# Interface mutations in a minibinder against an HTH LytTR-type domain

The target is an HTH LytTR-type domain-containing protein from Gammaproteobacteria.

Target sequence: MINEHGLLAIKTEPGKITLIENPSVILLRAAGNYVELFFDDGRLLHRATLQSMLGKMPEYFVQVHRSYVVNLKHLKHIQSELGRYTECIMSDGQQIPIGPQFRSLLMMRLGLQSED

Starting minibinder sequence: SPPLTAEELMEALRKKLGLSPEEMRKLRRLMRRYLRKRRARRAAAAGDEAAREAAREAGDAVMFYLYRIALRKSGGNTDPLEPYISFFDGVEEQ

Folding the sequences together gives this model.
């Protein structure tokens, strides 16, 4: 039950490793050389890149913007504007922008293929 | 834009986050440690990984502390920290 099957181990203070259940993470936000992990009841800061986090997290985490990775298990809606999907609406109400270069990957992961 | 000095950064954060005297004392302690490690890194050979890691850890300690304060004081809004994160980036490029 540790590290390979649903736990994420991250360093959050000098000398402290925090164990996190992957499904509990709503989204990640890049902040310089750090990534913020968002939960229903808080946030944690970790020195990492979004790409390094994606490499060790389950496939249901998808990058939707240069600065954001979302957990598809917490994705409630995708907003459309002028025929293009522009925002993810998360289970906690946050609105996360979809970058143009990430739109096709997100649609594929959701089983959607938009031609318009 | 020109980088802030450590003193300017701490004063800006004091104002933006409303830091107490106790919080400022700890921030100054952590910042002094970081600046010491960064000076040692600048004096070390470019390949000295121990010096690089020491400076990195000291900078992380400052950032982790500020992040906890921002979460507690601002109802989870850490956006006030965004302009200052790059203050600690220089360690990685030396």
């Amino acid at each position: 039950m540790i590290n390979e099957h649903g736990l994420l181990a991250i360093k959050t203070e000098p000398g402290k490793i925090t164990l996190i259940e992957n499904p509990s993470v709503i989204l990640l936000r890049a902040a310089g050389n750090y990534v913020e992990l968002f939960f229903d009841d808080g946030r944690l800061l970790h020195r990492a890149t979004l790409q390094s986090m994606l490499g060790k997290m389950p496939e249901y985490f998808v990058q939707v913007h240069r600065s954001y990775v979302v957990n598809l298990k917490h994705l409630k809606h995708i907003q459309s504007e002028l025929g293009r999907y522009t925002e993810c609406i998360m289970s906690d109400g946050q609105q996360i922008p979809i970058g143009p270069q990430f739109r096709s990957l997100l649609m594929m992961r959701l089983g959607l293929q938009s031609e318009d | 834009s020109p980088p802030l000095t450590a003193e300017e950064l701490m004063e800006a954060l004091r104002k933006k986050l409303g830091l107490s005297p106790e919080e400022m004392r700890k921030l100054r302690r952590l910042m002094r440690r970081y600046l010491r490690k960064r000076r040692a890194r600048r004096a070390a050979a470019a390949g000295d990984e121990a010096a690089r890691e020491a400076a990195r850890e000291a900078g992380d300690a400052v950032m982790f502390y500020l992040y906890r304060i921002a979460l507690r004081k601002s109802g989870g809004n850490t956006d006030p920290l965004e302009p200052y994160i790059s203050f600690f980036d220089g360690v990685e490029e030396q």

All structures and binding outcomes described here are predicted rather than measured.

## 1. Y67H and E82H

The first mutant combines Y67H in helix 3 with E82H in helix 4. Binder Tyr67 hydrogen-bonds to target Glu36 and lies against Arg43, Leu44 and Leu45, while binder Glu82 has no stable partner.

The mutant ranks better than the starting design and becomes the reference, the design on which further mutants are built and judged. His67 keeps the tyrosine's contacts, and His82 gains a hydrogen bond to target Arg29. This added contact may explain the gain, although the mutations are not tested separately.

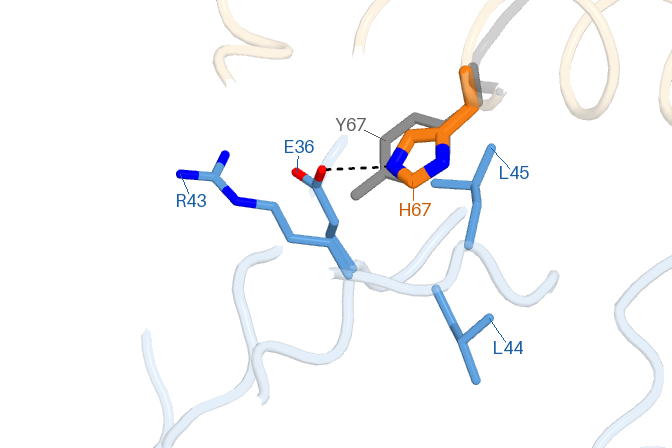
Y67H beside target Glu36, Arg43, Leu44 and Leu45, with the old side chain gray, the new one orange and target residues blue. These views use one predicted model apiece and draw its polar contacts as dashes; a bond that most other predictions lack is treated as absent in the text.

## 2. F64Y and R68M

F64Y and R68M both alter helix 3. Binder Phe64 rests against target Thr12, Glu13, Pro14, Tyr34 and Leu45, and binder Arg68 forms a salt bridge with Glu13.

Predicted affinity increases, and both mutations enter the reference. Tyr64 covers the same patch, whereas Met68 makes no lasting contact. Binder Thr78 now meets target Arg43, and binder Met63 leaves Leu45. The contacts do not readily explain the improvement, but the salt bridge appears dispensable.

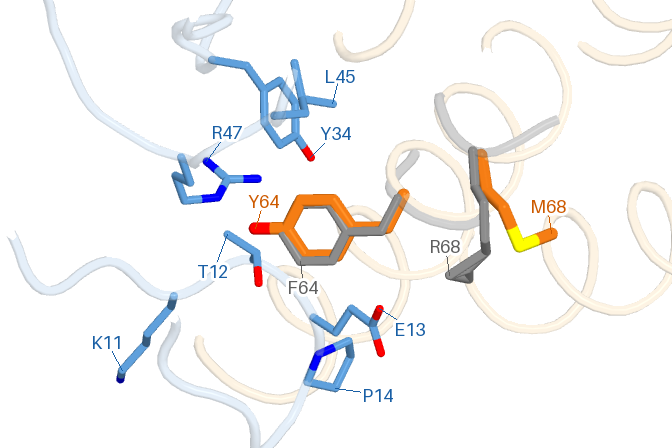
F64Y and R68M with target Thr12, Glu13, Pro14, Tyr34 and Leu45.

## 3. D60E, N77E and I85R

This mutant carries D60E, N77E and I85R. Binder Asp60, in helix 3, hydrogen-bonds to target Tyr34 and pairs with Arg47. The binder's loop residue Asn77 grazes target Arg43, and its Ile85, in helix 4, covers target Ala31 and Tyr34.

The combination ranks far worse and is discarded. No reliable binding arrangement emerges. Placing a charge on a largely nonpolar patch, or lengthening a well-placed acid, could be responsible.

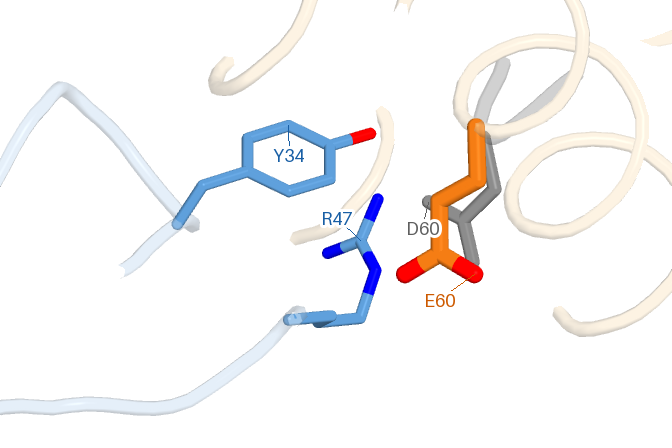
D60E overlaid on the reference pose, near target Tyr34 and Arg47.

## 4. R56K and D89E

R56K and D89E each preserve charge. Binder Arg56, in helix 3, touches the similarly positive target Arg47, and binder Asp89, in helix 4, hydrogen-bonds to target Asn33.

The pair is computed to be strongly unfavorable. Lys56 still touches Arg47, while Glu89 meets target Gly32 and bonds to the Asn33 backbone. Among other shifts, binder Thr78 loses its packing and binder Asp79 its salt bridge with target Arg43, so the cost may arise away from the mutated sites.

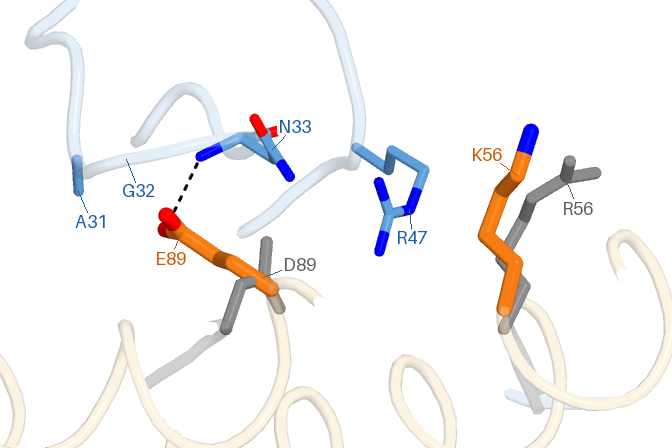
D89E and R56K with target Ala31, Gly32, Asn33 and Arg47.

## 5. Y64F and D89E

Y64F removes the hydroxyl from the binder ring beside target Thr12 to Pro14, and D89E lengthens the acid bonded to target Asn33.

Predicted affinity decreases sharply. Phe64 keeps the same neighbors, but Glu89 only brushes target Gly32 and Asn33. Either the missing hydroxyl or the lost hydrogen bond could contribute.

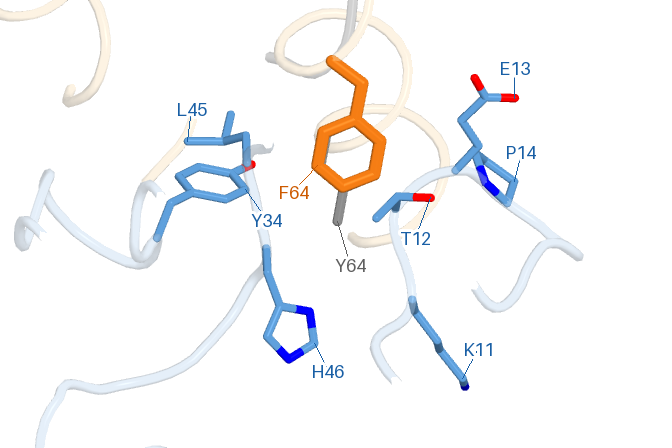
Y64F among target Thr12, Glu13, Pro14, Tyr34 and Leu45.

## 6. R56K and L71M

Here R56K accompanies L71M in helix 3. Binder Arg56 adjoins target Arg47, and binder Leu71 leans on target Arg43.

The mutant ranks worse, leaving the reference unchanged. Lys56 remains close to the positive charge of Arg47, and Met71 reaches target Gly42 as well as Arg43. Methionine's flexibility may offset its wider reach, but the contacts show no clear cause.

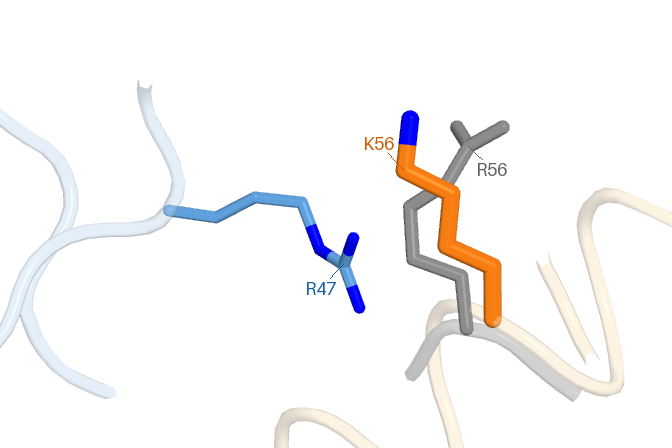
R56K beside target Arg47.

## 7. R56S and G59R

R56S shortens the binder side chain touching target Arg47. G59R adds an arginine one turn along helix 3, where glycine scarcely reaches target Tyr34.

A large decrease in predicted affinity follows. Ser56 nearly loses Arg47, Arg59 brings its own positive charge close to it, and binder Ile85 separates from Tyr34. Repulsion combined with poorer packing is a plausible explanation.

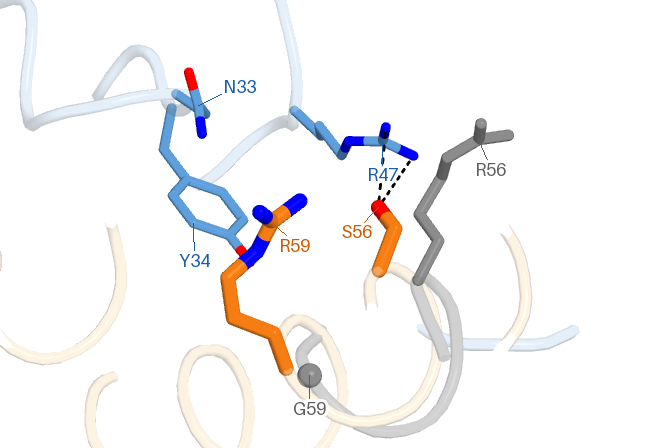
G59R and R56S with target Asn33, Tyr34 and Arg47.

## 8. D60A and L71M

D60A removes the binder carboxylate that engages target Tyr34 and Arg47, while L71M replaces the leucine against target Arg43.

This mutant ranks far worse. Ala60 still touches Tyr34 and bonds to it through the backbone, but the salt bridge disappears, and binder Tyr64 loses Tyr34. Because L71M also occurs in the milder loss of mutant 6, the missing acid is the likelier main cause.

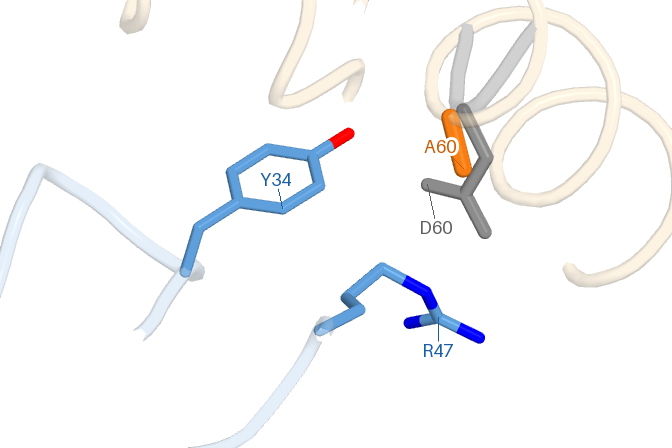
D60A facing target Tyr34 and Arg47.

## 9. D60I and Y64N

D60I and Y64N change successive turns of helix 3. Binder Asp60 bridges target Tyr34 and Arg47, and binder Tyr64 spans the surface from target Thr12 to Leu45.

The result is computed to be highly unfavorable, and the binder cannot be placed with any certainty. Removing a charge pair and a broad aromatic contact together probably leaves too little to anchor the helix.

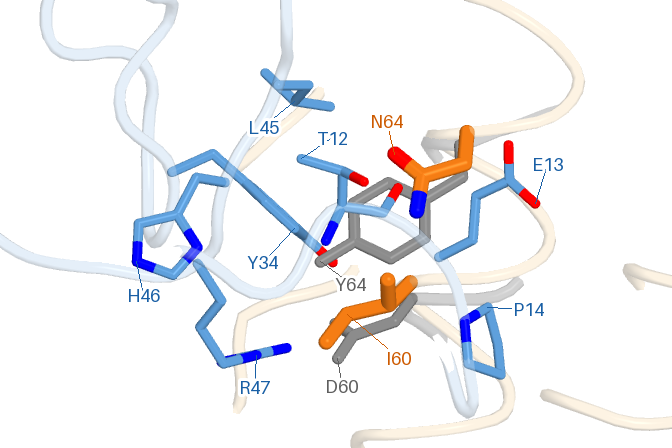
Y64N and D60I overlaid on the reference pose, with target Thr12, Pro14, Tyr34, Leu45 and Arg47.

## 10. R56K and Y64H

R56K, beside target Arg47, is now paired with Y64H, which shrinks the binder ring contacting target Thr12, Glu13, Pro14, Tyr34 and Leu45.

Predicted affinity decreases. His64 gains a hydrogen bond to the Thr12 backbone but no longer reaches Pro14 or Tyr34. Surface coverage may matter more here than an added polar bond, although Lys56, still against Arg47, could share the cost.

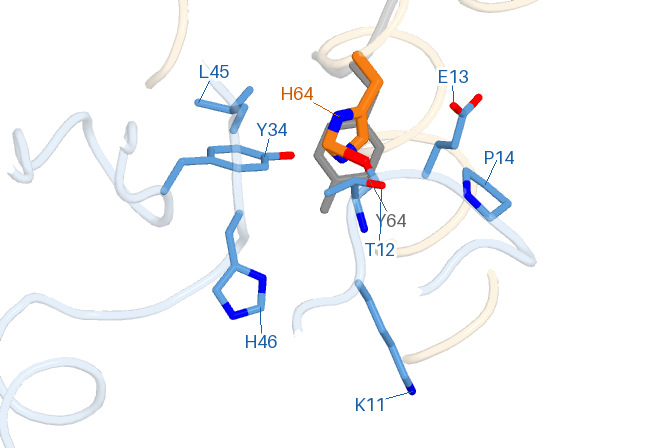
Y64H with target Thr12, Glu13, Pro14, Tyr34 and Leu45.

## 11. H67W, D79W and H82Q

The next mutations are H67W, D79W and H82Q. Binder His67 bonds to target Glu36. In helix 4, binder Asp79 forms salt bridges with target Arg29 and Arg43, and binder His82 bonds to Arg29 and the target's Ala30 backbone.

The mutant ranks worse. Trp67 preserves the histidine's contacts, but Trp79 merely rests against Arg29, Gln82 disengages, and binder Tyr64 loses part of its patch. Weaker charge complementarity with the target arginines probably contributes.

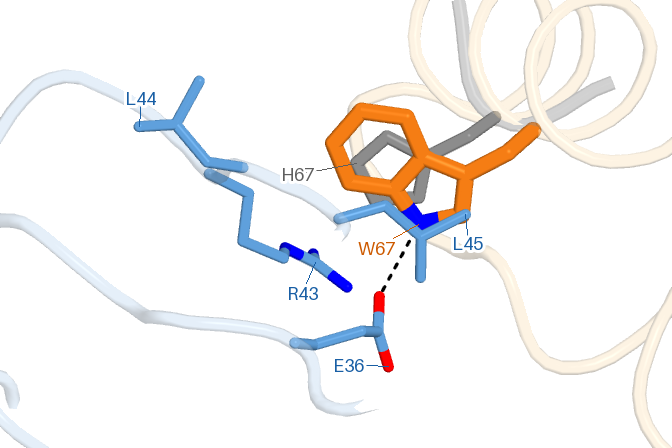
H67W beside target Glu36, Arg43, Leu44 and Leu45.

## 12. R56M and D89E

R56M removes the binder's positive charge next to target Arg47, and D89E again extends the residue bonded to target Asn33.

The pair is computed to be unfavorable. Met56 stays against Arg47, and Glu89 touches Asn33 without a hydrogen bond. Mutants 4, 5 and 12 all lose ground with glutamate at 89, suggesting that the longer acid fits poorly.

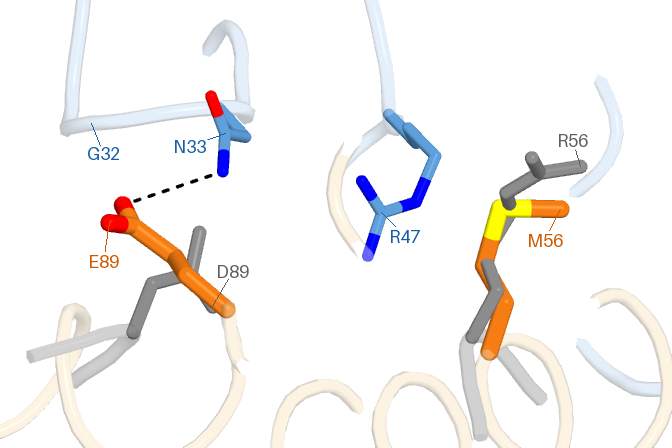
D89E and R56M with target Gly32, Asn33 and Arg47.

## 13. M63I and N77D

M63I introduces a branched side chain where binder Met63 meets target Tyr34. N77D adds a charge to the binder loop residue that skims target Arg43.

Predicted affinity decreases greatly. Ile63 retains Tyr34, but Asp77 finds no steady partner and neighboring Thr78 stops packing against Arg43. A disturbed loop may be responsible, though the two effects cannot be separated.

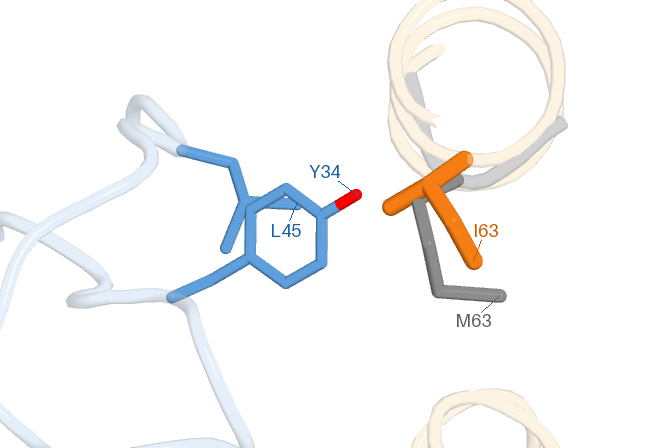
M63I near target Tyr34 and Leu45.

## 14. M63A, I85V and D89T

M63A and I85V trim binder side chains lying against target Tyr34, the latter also against Ala31. D89T replaces the acid bonded to target Asn33.

The mutant ranks far worse. Ala63 and Val85 keep their partners, and Thr89 bonds to Asn33 and touches Tyr34. The contacts alone do not explain the loss, but the smaller side chains may enclose Tyr34 less completely.

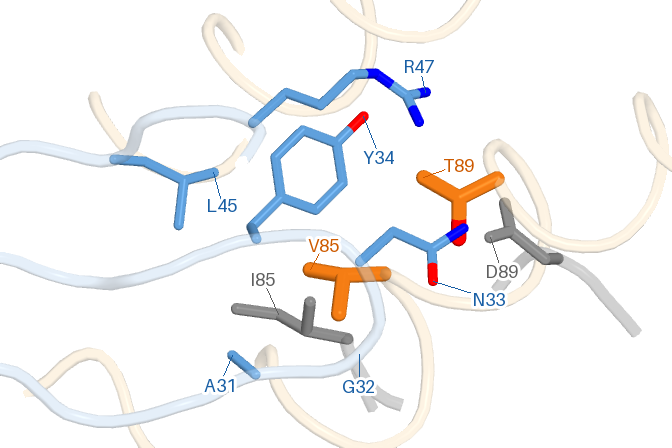
I85V and D89T with target Ala31, Gly32, Asn33 and Tyr34.

## 15. G59E, M63I and H67Y

G59E, M63I and H67Y run along one face of helix 3. In the reference, still mutant 2, Gly59 lightly contacts target Tyr34, Met63 rests on that ring, and His67 bonds to target Glu36.

The mutant ranks far better, and all three mutations are carried forward. Glu59 forms a salt bridge with target Arg47, bonds to Asn33 and lies against Tyr34. Ile63 and the restored Tyr67 keep their predecessors' partners. Binder Arg56 no longer holds its charge near Arg47, and binder Asp89 releases Asn33.

Glu59 is the likeliest source of the gain, consistent with the loss in the mutant carrying arginine there, but no mutant isolates it.

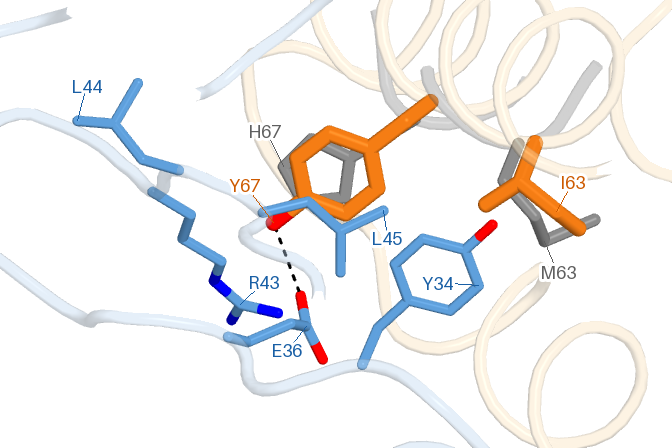
H67Y and M63I with target Tyr34, Glu36, Arg43, Leu44 and Leu45.

## 16. R56N and E92Q

R56N replaces the binder arginine resting on target Arg47. E92Q neutralizes a binder loop residue with no persistent target contact.

Predicted affinity is essentially unchanged, and neither mutation is kept. Asn56 hydrogen-bonds to Arg47, while Gln92 stays unengaged. With binder Glu59 and Asp60 already pairing with Arg47, further bonds may add little.

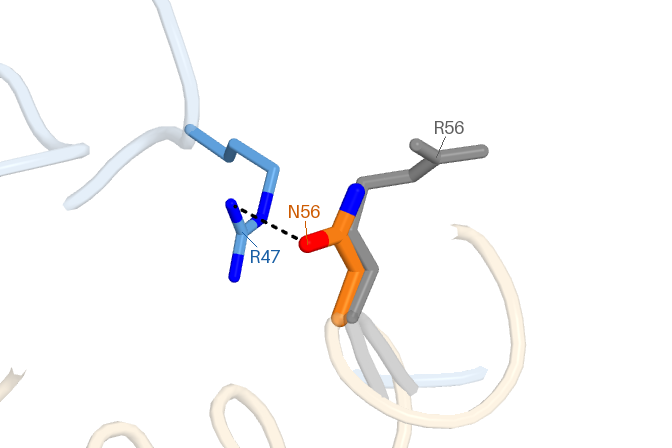
R56N beside target Arg47.

## 17. D60W, D79Y and I85S

D60W and D79Y substitute aromatic rings for binder acids, the first paired with target Arg47 and the second with Arg29 and Arg43. I85S replaces the isoleucine covering target Ala31 and Tyr34.

The combination is computed to be strongly unfavorable and yields no dependable model of the complex. Simultaneous loss of salt bridges and nonpolar packing is the probable cause.

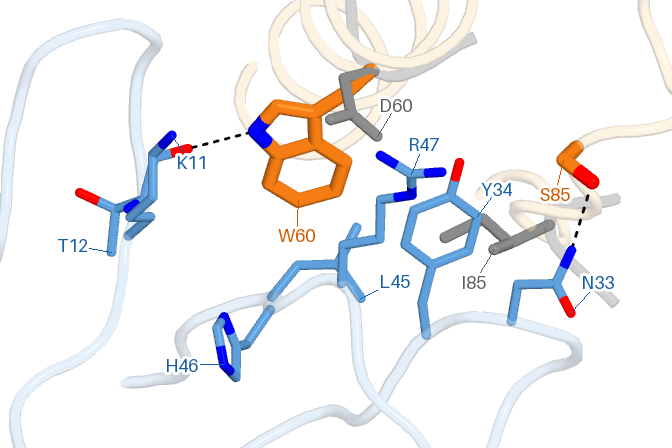
D60W and I85S overlaid on the reference pose, with target Asn33, Tyr34, Leu45 and Arg47.

## The resulting design and the target's preferences

Mutant 15 is the best design overall and ranks far better than the start, from which it differs by G59E, M63I, F64Y, R68M and E82H. Its interface is predicted with confidence.

Final sequence: SPPLTAEELMEALRKKLGLSPEEMRKLRRLMRRYLRKRRARRAAAAGDEAAREAAREAEDAVIYYLYMIALRKSGGNTDPLHPYISFFDGVEEQ

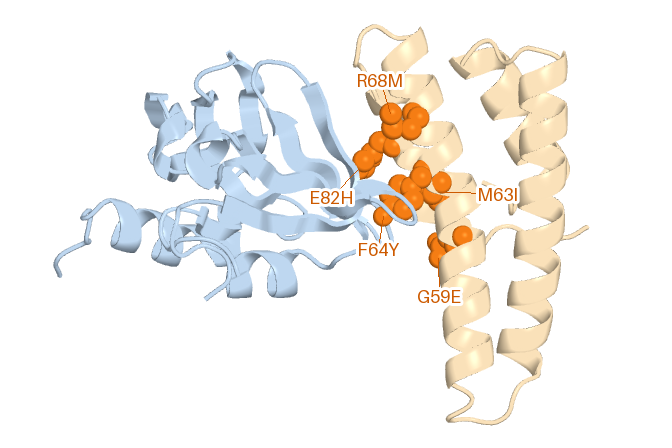
The final complex, with the target pale blue, the binder pale orange and side chains that differ from the start as orange spheres.

The predictions favor acids opposite the target's arginines: binder Glu59 and Asp60 at Arg47, and binder Asp79 at Arg29 and Arg43. They also favor substantial nonpolar side chains around target Tyr34, supplied by binder Ile63 and Ile85, and a broad aromatic ring at 64, preferably tyrosine. Binder position 67 suits a ring able to hydrogen-bond to target Glu36, which binder Thr78 also engages, while binder His82 extends the interface to target Arg29, Ala30 and Ala31.

Since every mutant combines changes, individual preferences remain inferences. With that limit, the predictions disfavor replacing Asp60 or Asp79, placing a positive charge at 59, shrinking residues 63, 64 or 85, and introducing an acid at 77 or glutamate at 89.